Mutating an antibody against a DUF2141 protein

The target is a DUF2141 domain-containing protein from Putridiphycobacter roseus. Its site consists mostly of loops, with a helical edge, and mixes charged side chains with exposed backbone and nonpolar patches.

Target sequence: MSLSFGQLKGEIATDKRPLLQPFDFEIVGSKNAILVFNITVNEKGDVVTCELDKMATTGYSTPNMVKGKNKIKAELKFVADTMYPQFHRGTVTITVQKAD

Starting antibody Fv: VH: EVQLQESGPSLVKPSQTLSLTCSVTGDSIALRRSSWIRKFPGNKLEYMGYIDYDGDTYYHPSLKSRISITRDTSKNQYYLQLNSVTTEDTATYYCASRSGLVWGAGTTVTVSS VL: DIVLTQSPATLSVTPGDSVSLSCRASQSVSNRLHWYQQKSHESPRLLIKYASTLLSGIPSRFSGSGSGTDFTLSINSVETEDFGMYFCQQSYDNPFTFGGGTKLEIK

Co-folded model of the target and the binder:
């Protein structure tokens, strides 16, 4: 069981919905970036929508966006509980560090 | 099947400490928000507080000086301690999971000389 | 604290009647308003989460509506098993609070 960090905001964070497994909010990419994704999570804890928030994002590039989105869909999982909303909303902030 | 069961004294004298245990089966309290809720005579419900999956606690402000909620994840139990009780603490005490789908049967505690 | 005011305090009805129970919040709770039923000698039972989402296993004669400050629980064609207490509860802000309840009783 992993604690959520300030990289998660919205209903998911307000409800302190636990992560099912650790998630690294930093990735290595083509240039430095701060990517903000709007997500929805179902009662089973799966991310079912994941869309970039271009207004909150800095340093956008398509490769970084695709890498961040794929990581979220593959690795970001929350504890299941039917007391959460059917569409549990929040934002995920991914920090992209340029490769050395 | 998830089950919650309260246990503890049914009678406590004023100024004493009320101590209750919630025993949980079929689910892990290490994954959930574990709550204490009480119902006063007259059908008034009060959300007393909770201990979260990470061990963080929240207490109703009116109780904050006298309440403690703790847990033992190895026993899958969590506890209520309410200090310095008065007759106004007479109530039925429930443990409940964050999901609200599972409540204990409740235990009635009378505070009386 | 967010105060939830339930009205009426008591509803006396005949099985088959349709009823509406009101819950009003002292400030907006968005959709974070939940409805519980408690029958005599039983623990509370969650009926509706997030204003309008019916829990699995709850009969479809129950429905919820509202957002912000005004919420309604409706029971279409009350059955004998529906008599008891109904409480609203908000989870918008700590401390979480309950309404004072509405007693649904047989006329």
């Amino acid at each position: 069981m992993s604690l959520s960090f300030g990289q998660l905001k919205g209903e998911i964070a307000t409800d302190k919905r636990p992560l099912l497994q650790p998630f690294d909010f930093e990735i290595v990419g083509s240039k430095n970036a701060i990517l903000v994704f709007n997500i929805t999570v179902n009662e089973k804890g799966d991310v079912v929508t994941c869309e970039l928030d271009k207004m909150a994002t800095t340093g956008y590039s398509t490769p970084n966006m695709v890498k961040g989105k794929n990581k979220i869909k593959a690795e970001l999982k929350f504890v299941a509980d039917t007391m959460y909303p059917q569409f549990h909303r929040g934002t995920v902030t991914i920090t992209v560090q340029k490769a050395d | 099947e998830v089950q919650l069961q309260e246990s503890g004294p049914s009678l406590v004298k004023p100024s004493q400490t009320l101590s209750l245990t919630c025993s949980v089966t079929g689910d892990s309290i290490a994954l959930r928000r574990s709550s204490w809720i009480r119902k006063f005579p007259g059908n008034k419900l009060e959300y007393m507080g909770y201990i979260d999956y990470d061990g963080d606690t929240y207490y109703h402000p009116s109780l904050k000086s006298r309440i403690s909620i703790t847990r033992d994840t190895s026993k899958n139990q969590y506890y209520l301690q309410l200090n310095s009780v008065t007759t106004e603490d007479t109530a039925t005490y429930y443990c409940a999971s964050r999901s609200g789908l599972v409540w204990g049967a409740g235990t009635t505690v009378t505070v009386s000389s | 604290d967010i105060v939830l005011t339930q009205s009426p305090a008591t509803l006396s009805v005949t099985p088959g009647d349709s009823v509406s129970l009101s819950c009003r919040a002292s400030q907006s709770v968005s959709n974070r308003l939940h409805w519980y039923q408690q029958k005599s000698h039983e623990s509370p039972r969650l009926l509706i989460k997030y204003a309008s989402t019916l829990l699995s296993g709850i009969p479809s004669r129950f429905s919820g509506s509202g957002s912000g400050t005004d919420f309604t629980l409706s029971i279409n064609s009350v059955e004998t098993e529906d008599f008891g207490m109904y409480f609203c509860q908000q989870s918008y802000d700590n401390p979480f609070t309950f309404g004072g309840g509405t007693k649904l009783e047989i006329k």

Residues are numbered sequentially along each chain. All structures and binding effects here are computed estimates that experiments would have to confirm. Each variant is compared with its parent, the best design so far.

The first variant puts lysine in place of heavy-chain Ser99, which rests against target Met83, and aspartate in place of light-chain Tyr50, which hydrogen-bonds to the Met83 backbone and lies against target Tyr84 and Pro85. Predicted binding is greatly reduced. No reliable pose emerges, perhaps because this partly nonpolar loop accommodates the new charges poorly.

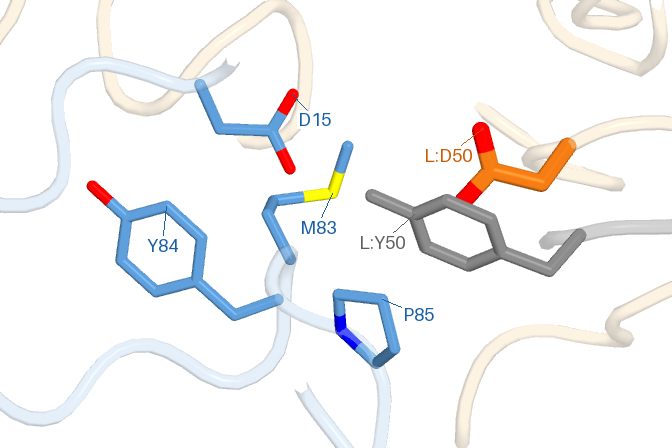
Aspartate (orange) in place of light-chain Tyr50 (gray), with target Asp15, Met83, Tyr84 and Pro85 in blue. Here and below, any dashes link polar atoms that lie close in one sampled model; the discussion ignores those that don't recur across predictions.

Next come phenylalanine in place of heavy-chain Leu31, which touches target Met1, and tryptophan in place of heavy-chain Asp56, which forms a salt bridge with target Lys16. The predicted loss is large. With the binding geometry uncertain, either added bulk or the missing charge could be responsible.

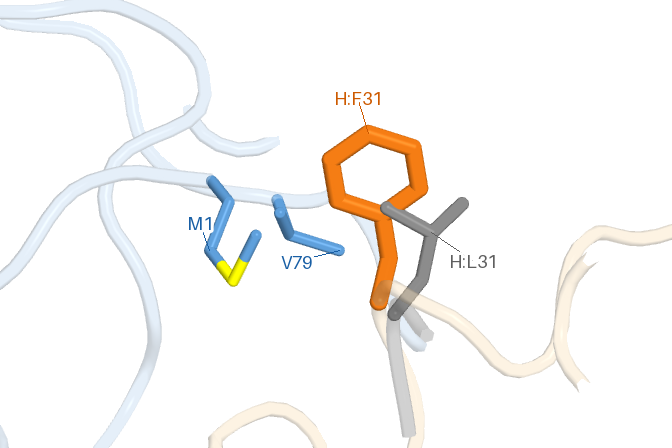
Phenylalanine in place of heavy-chain Leu31, with target Met1 and Val79.

Aspartate in place of light-chain Tyr50 returns, alongside glycine in place of heavy-chain Tyr53 and tyrosine in place of heavy-chain Arg98. Tyr53 contacts target Leu3, Lys16 and Pro18, while Arg98 grazes target Met83. This variant comes out far behind in the prediction. It has no dependable pose, plausibly because two contacting rings are gone.

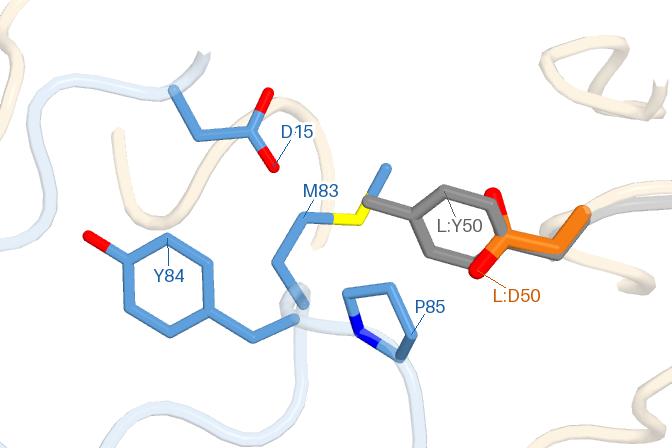
Aspartate in place of light-chain Tyr50, overlaid on the parent's pose, with target Met83, Tyr84 and Pro85.

The light chain then takes histidine in place of Arg32, which pairs with target Glu11 and Asp15, and glutamate in place of His34, which touches target Met83. Predicted binding falls sharply. The antibody cannot be placed with confidence; histidine, shorter and mostly neutral, is probably a poor partner for the two acids.

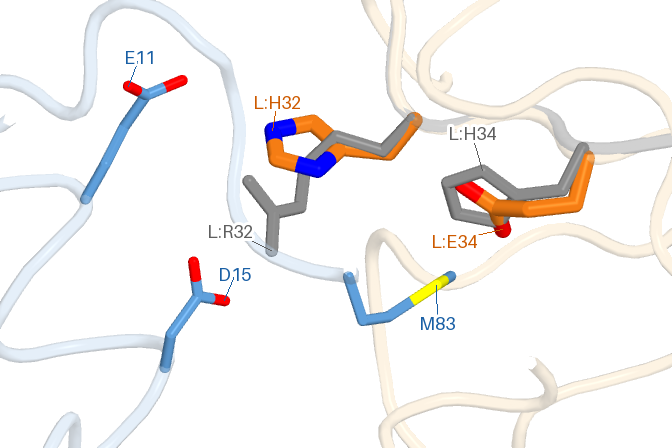
Histidine and glutamate in place of light-chain Arg32 and His34, overlaid on the parent's pose, with target Glu11, Asp15 and Met83.

Another variant combines histidine in place of light-chain Arg32 with two mutations beside target Met83: tryptophan in place of light-chain His34 and asparagine in place of heavy-chain Ser99. Again there is a large predicted loss. The pose is unresolved, and crowding may compound the loss of charge.

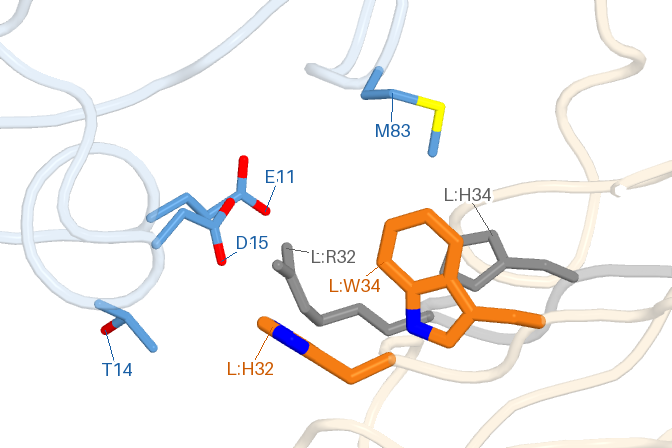
Histidine and tryptophan in place of light-chain Arg32 and His34, with target Glu11, Asp15 and Met83.

Leucine in place of heavy-chain Tyr53, the ring over target Lys16, is paired with histidine in place of light-chain Tyr50, the ring against target Tyr84 and Pro85. The pair comes out behind in the prediction. The pose shifts, with leucine touching target Pro18 and Val79 but leaving Leu3 and Lys16. Histidine keeps the tyrosine's contacts, yet other contacts with target Thr82 and Met83 pass from the light chain to the heavy, apparently a poor trade.

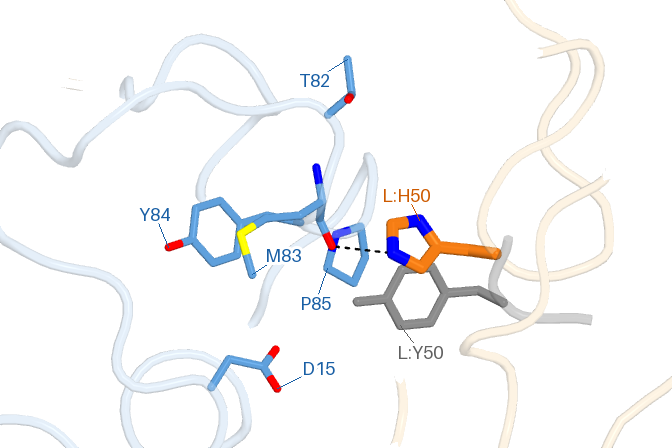
Histidine in place of light-chain Tyr50, with target Thr82, Met83, Tyr84 and Pro85.

The following variant has phenylalanine in place of heavy-chain Asp52, aspartate in place of heavy-chain Leu101 and glycine in place of light-chain Asn94. Asp52 brushes target Lys16, Leu101 brushes target Thr82, and Asn94 makes no lasting contact. Predicted binding is improved, and this becomes the parent. Phe52 lies against Lys16 and Asp101 hydrogen-bonds to Thr82, while target Met83 exchanges light-chain His34 and Leu46 for heavy-chain Arg33. Firming up two marginal contacts may explain the gain, though no mutation is tested alone.

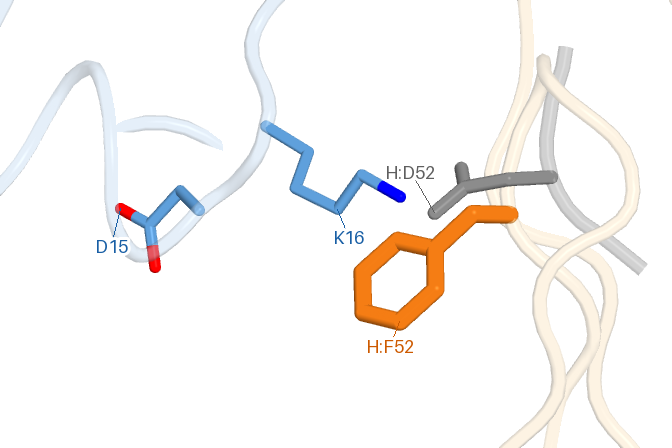
Phenylalanine in place of heavy-chain Asp52, with target Asp15 and Lys16.

The same heavy-chain positions, facing target Lys16 and Thr82, now receive tyrosine in place of Phe52 and histidine in place of Asp101. The result is a predicted gain, and both are carried forward. Tyrosine keeps the lysine contact, while histidine bonds to the Thr82 backbone and nestles against target Thr82 and Met83. A polar ring probably suits a loop that offers both hydrogen bonds and nonpolar surface.

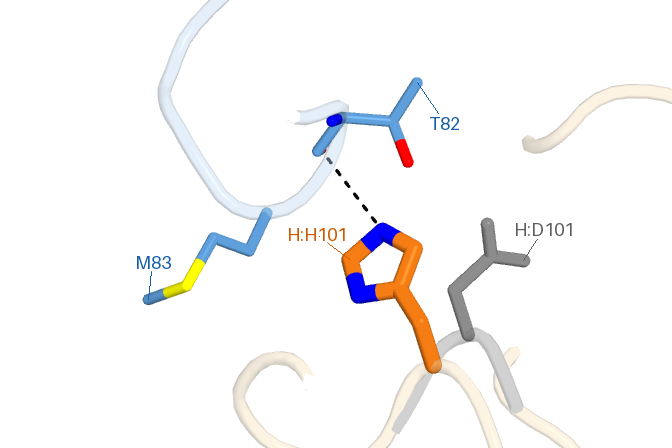
Histidine in place of heavy-chain Asp101, with target Thr82 and Met83.

Phenylalanine in place of heavy-chain Tyr52 and methionine in place of heavy-chain Tyr53 alter both rings on target Lys16, the second of which also touches target Pro18. Predicted binding is reduced. Phenylalanine still meets the lysine, but methionine reaches only the proline. Like the earlier leucine, it suggests that position 53 needs a ring to span both.

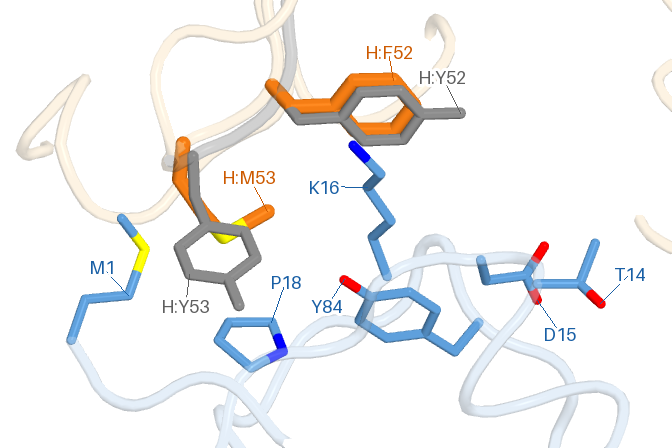
Phenylalanine and methionine in place of heavy-chain Tyr52 and Tyr53, with target Asp15, Lys16 and Pro18.

Heavy-chain Asp54 and Asp56 each form a salt bridge with target Lys16. With histidine in place of Asp54 and tyrosine in place of Asp56, the variant comes out far behind in the prediction. No trustworthy pose is found, suggesting that extra rings cannot replace negative charge around the lysine's tip.

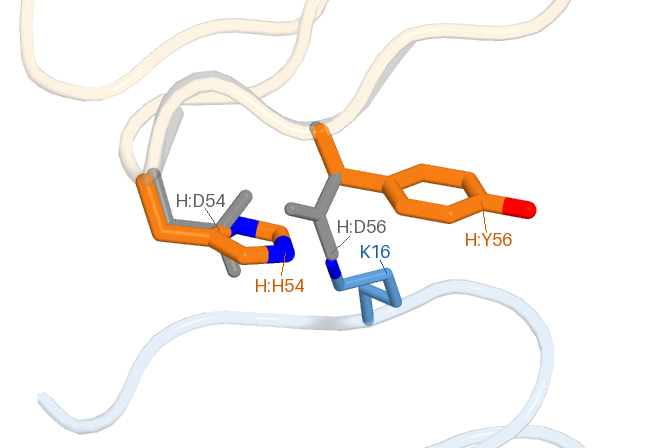
Histidine and tyrosine in place of heavy-chain Asp54 and Asp56, overlaid on the parent's pose, with target Lys16.

Next, phenylalanine in place of heavy-chain Arg98 accompanies arginine in place of light-chain Lys49. Arg98 now contacts target Asp81 and Met83; Lys49, a framework residue, pairs with target Glu43 and bonds to the backbone of target Thr82 and Tyr84. A predicted loss follows. Arg49 preserves those bonds, whereas Phe98 only skims Asp81 and heavy-chain His101 loses its backbone bond and Met83 contact. The heavy-chain mutation seems the likelier cause, although light-chain Thr53 also leaves target Gln86.

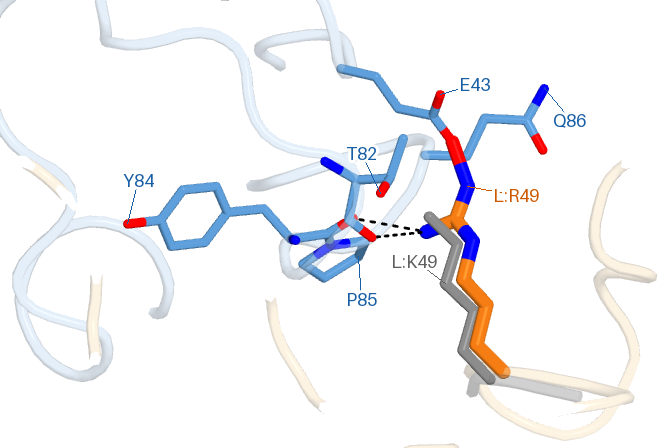
Arginine in place of light-chain Lys49, with target Glu43, Thr82, Tyr84 and Gln86.

Histidine in place of heavy-chain Tyr53, which covers target Lys16 and Pro18, comes with serine in place of light-chain Asp93, which has no persistent contact. This variant comes out ahead in the prediction and becomes the parent. Histidine touches the same residues and serine adds no stable contact, so the contacts leave the gain unexplained.

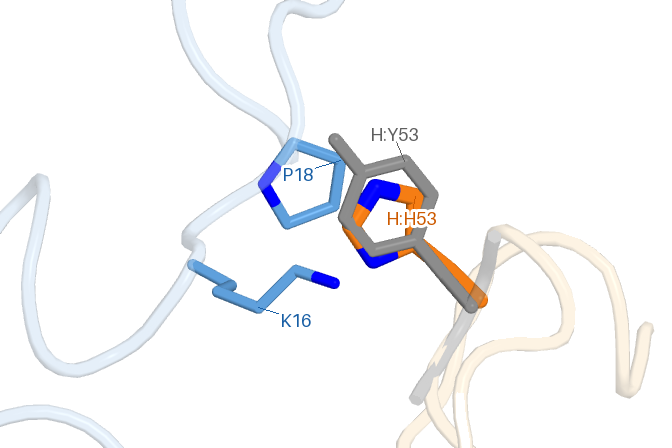
Histidine in place of heavy-chain Tyr53, with target Lys16 and Pro18.

The heavy chain next takes serine in place of Tyr52, on target Lys16, and phenylalanine in place of His101, which touches target Met83 and now bonds to both backbone and side chain of target Thr82. Predicted binding is much reduced. Serine hardly reaches the lysine, and phenylalanine retains only Met83. Lost packing and lost hydrogen bonds may both contribute.

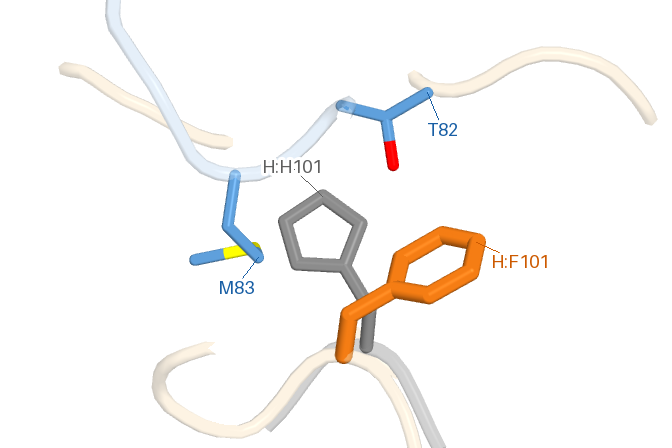
Phenylalanine in place of heavy-chain His101, with target Thr82 and Met83.

Two heavy-chain reversions follow: tyrosine in place of His53, on target Lys16 and Pro18, and leucine in place of His101, on target Thr82 and Met83. They bring a large predicted loss. Tyrosine keeps both contacts, but leucine scarcely meets Thr82, and heavy-chain Arg33 lets go of target Asp15 and Met83. Leucine's inability to form side-chain hydrogen bonds is a likely reason.

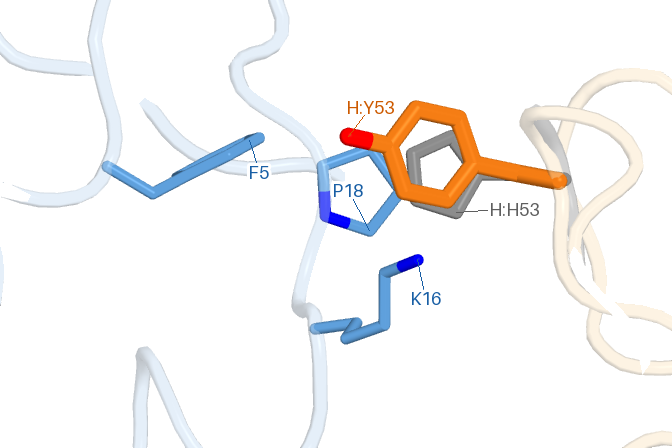
Tyrosine in place of heavy-chain His53, with target Phe5, Lys16 and Pro18.

Tyrosine in place of heavy-chain His53 is then combined with tyrosine in place of light-chain Phe96, which has no regular target contact. Predicted binding is essentially unchanged, and the parent stays. Tyr53 additionally reaches target Met1 and Leu3, to no evident benefit. Either ring seems acceptable here, which further implicates position 101 in the preceding loss.

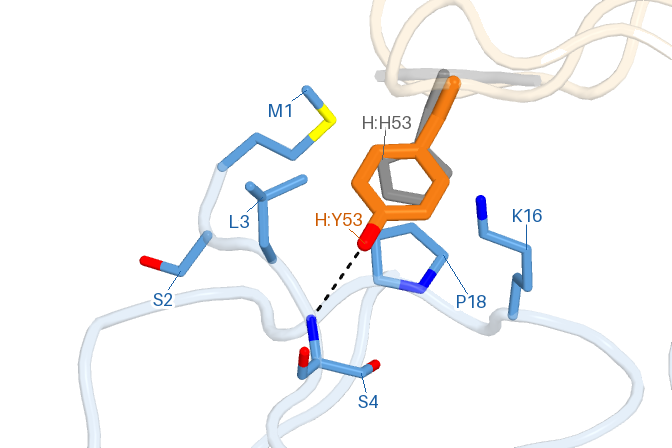
Tyrosine in place of heavy-chain His53, with target Met1, Leu3, Lys16 and Pro18.

Another variant puts tyrosine in place of heavy-chain Arg98, now paired with target Asp81 and bonded to target Thr82, and tryptophan in place of light-chain Tyr50, bonded to the target's Met83 backbone. It lands far behind in the prediction. Both new rings touch Met83, and tryptophan bonds instead to the backbone of target Tyr84. The arginine's polar contacts vanish, and the rings may displace heavy-chain Arg33 and His101, which both lose Met83.

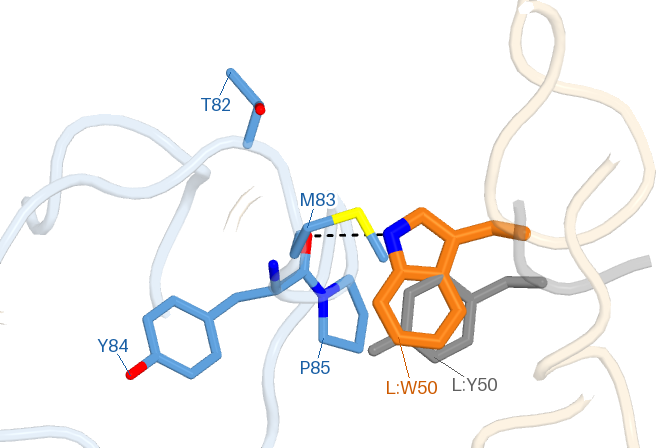
Tryptophan in place of light-chain Tyr50, with target Thr82, Met83, Tyr84 and Pro85.

Glutamine in place of heavy-chain His101, on target Thr82 and Met83, is joined by lysine in place of light-chain Arg32, which bridges target Glu11 and Asp15. Predicted binding drops steeply. Glutamine keeps the hydrogen bonds but misses Met83, lysine pairs only with Glu11, and heavy-chain Arg98 loses target Asp81. Shape and reach appear to matter even when polarity and charge are conserved.

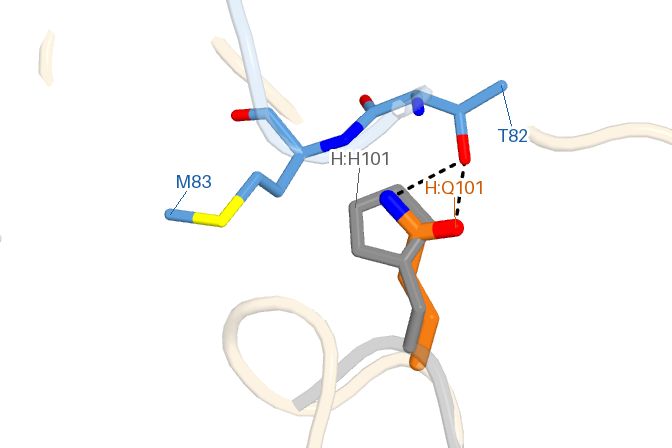
Glutamine in place of heavy-chain His101, with target Thr82 and Met83.

The best design overall carries heavy-chain Tyr52, His53 and His101 with light-chain Ser93 and Gly94, and it comes out far ahead of the starting antibody in the prediction.

Final sequence: VH: EVQLQESGPSLVKPSQTLSLTCSVTGDSIALRRSSWIRKFPGNKLEYMGYIYHDGDTYYHPSLKSRISITRDTSKNQYYLQLNSVTTEDTATYYCASRSGHVWGAGTTVTVSS VL: DIVLTQSPATLSVTPGDSVSLSCRASQSVSNRLHWYQQKSHESPRLLIKYASTLLSGIPSRFSGSGSGTDFTLSINSVETEDFGMYFCQQSYSGPFTFGGGTKLEIK

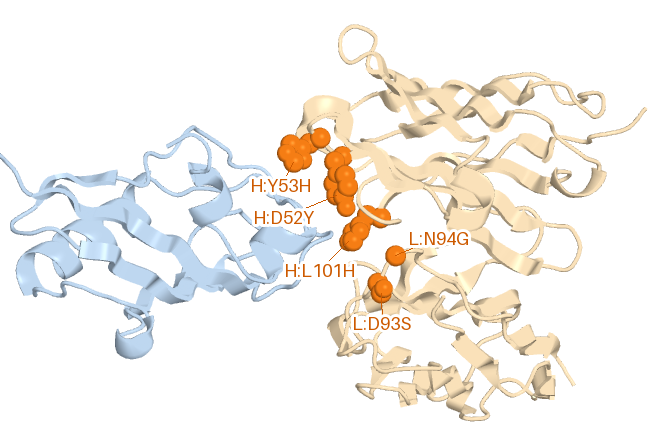
The final complex, with the target pale blue, the antibody pale orange and the side chains that differ from the start as orange spheres.

The predictions favor a binder that surrounds target Lys16 with rings at heavy-chain 52 and 53, the latter also covering target Pro18, and with aspartates at heavy-chain 54 and 56. Nearby, they favor arginine at light-chain 32 to engage target Glu11 and Asp15 together. Along the target loop from Ala80 to Pro85, the modelled interface rests on heavy-chain arginines at 32, 33 and 98, a small serine at 99 and a histidine at 101 that both bonds and packs. Light-chain Lys49 and Tyr50 hold the same loop by its backbone.

Because the mutations come in groups, these individual preferences remain inferences. The changes to avoid, on this evidence, are removing the salt bridges, stripping the rings from target Lys16, making heavy-chain 101 nonpolar and crowding target Met83 with larger side chains.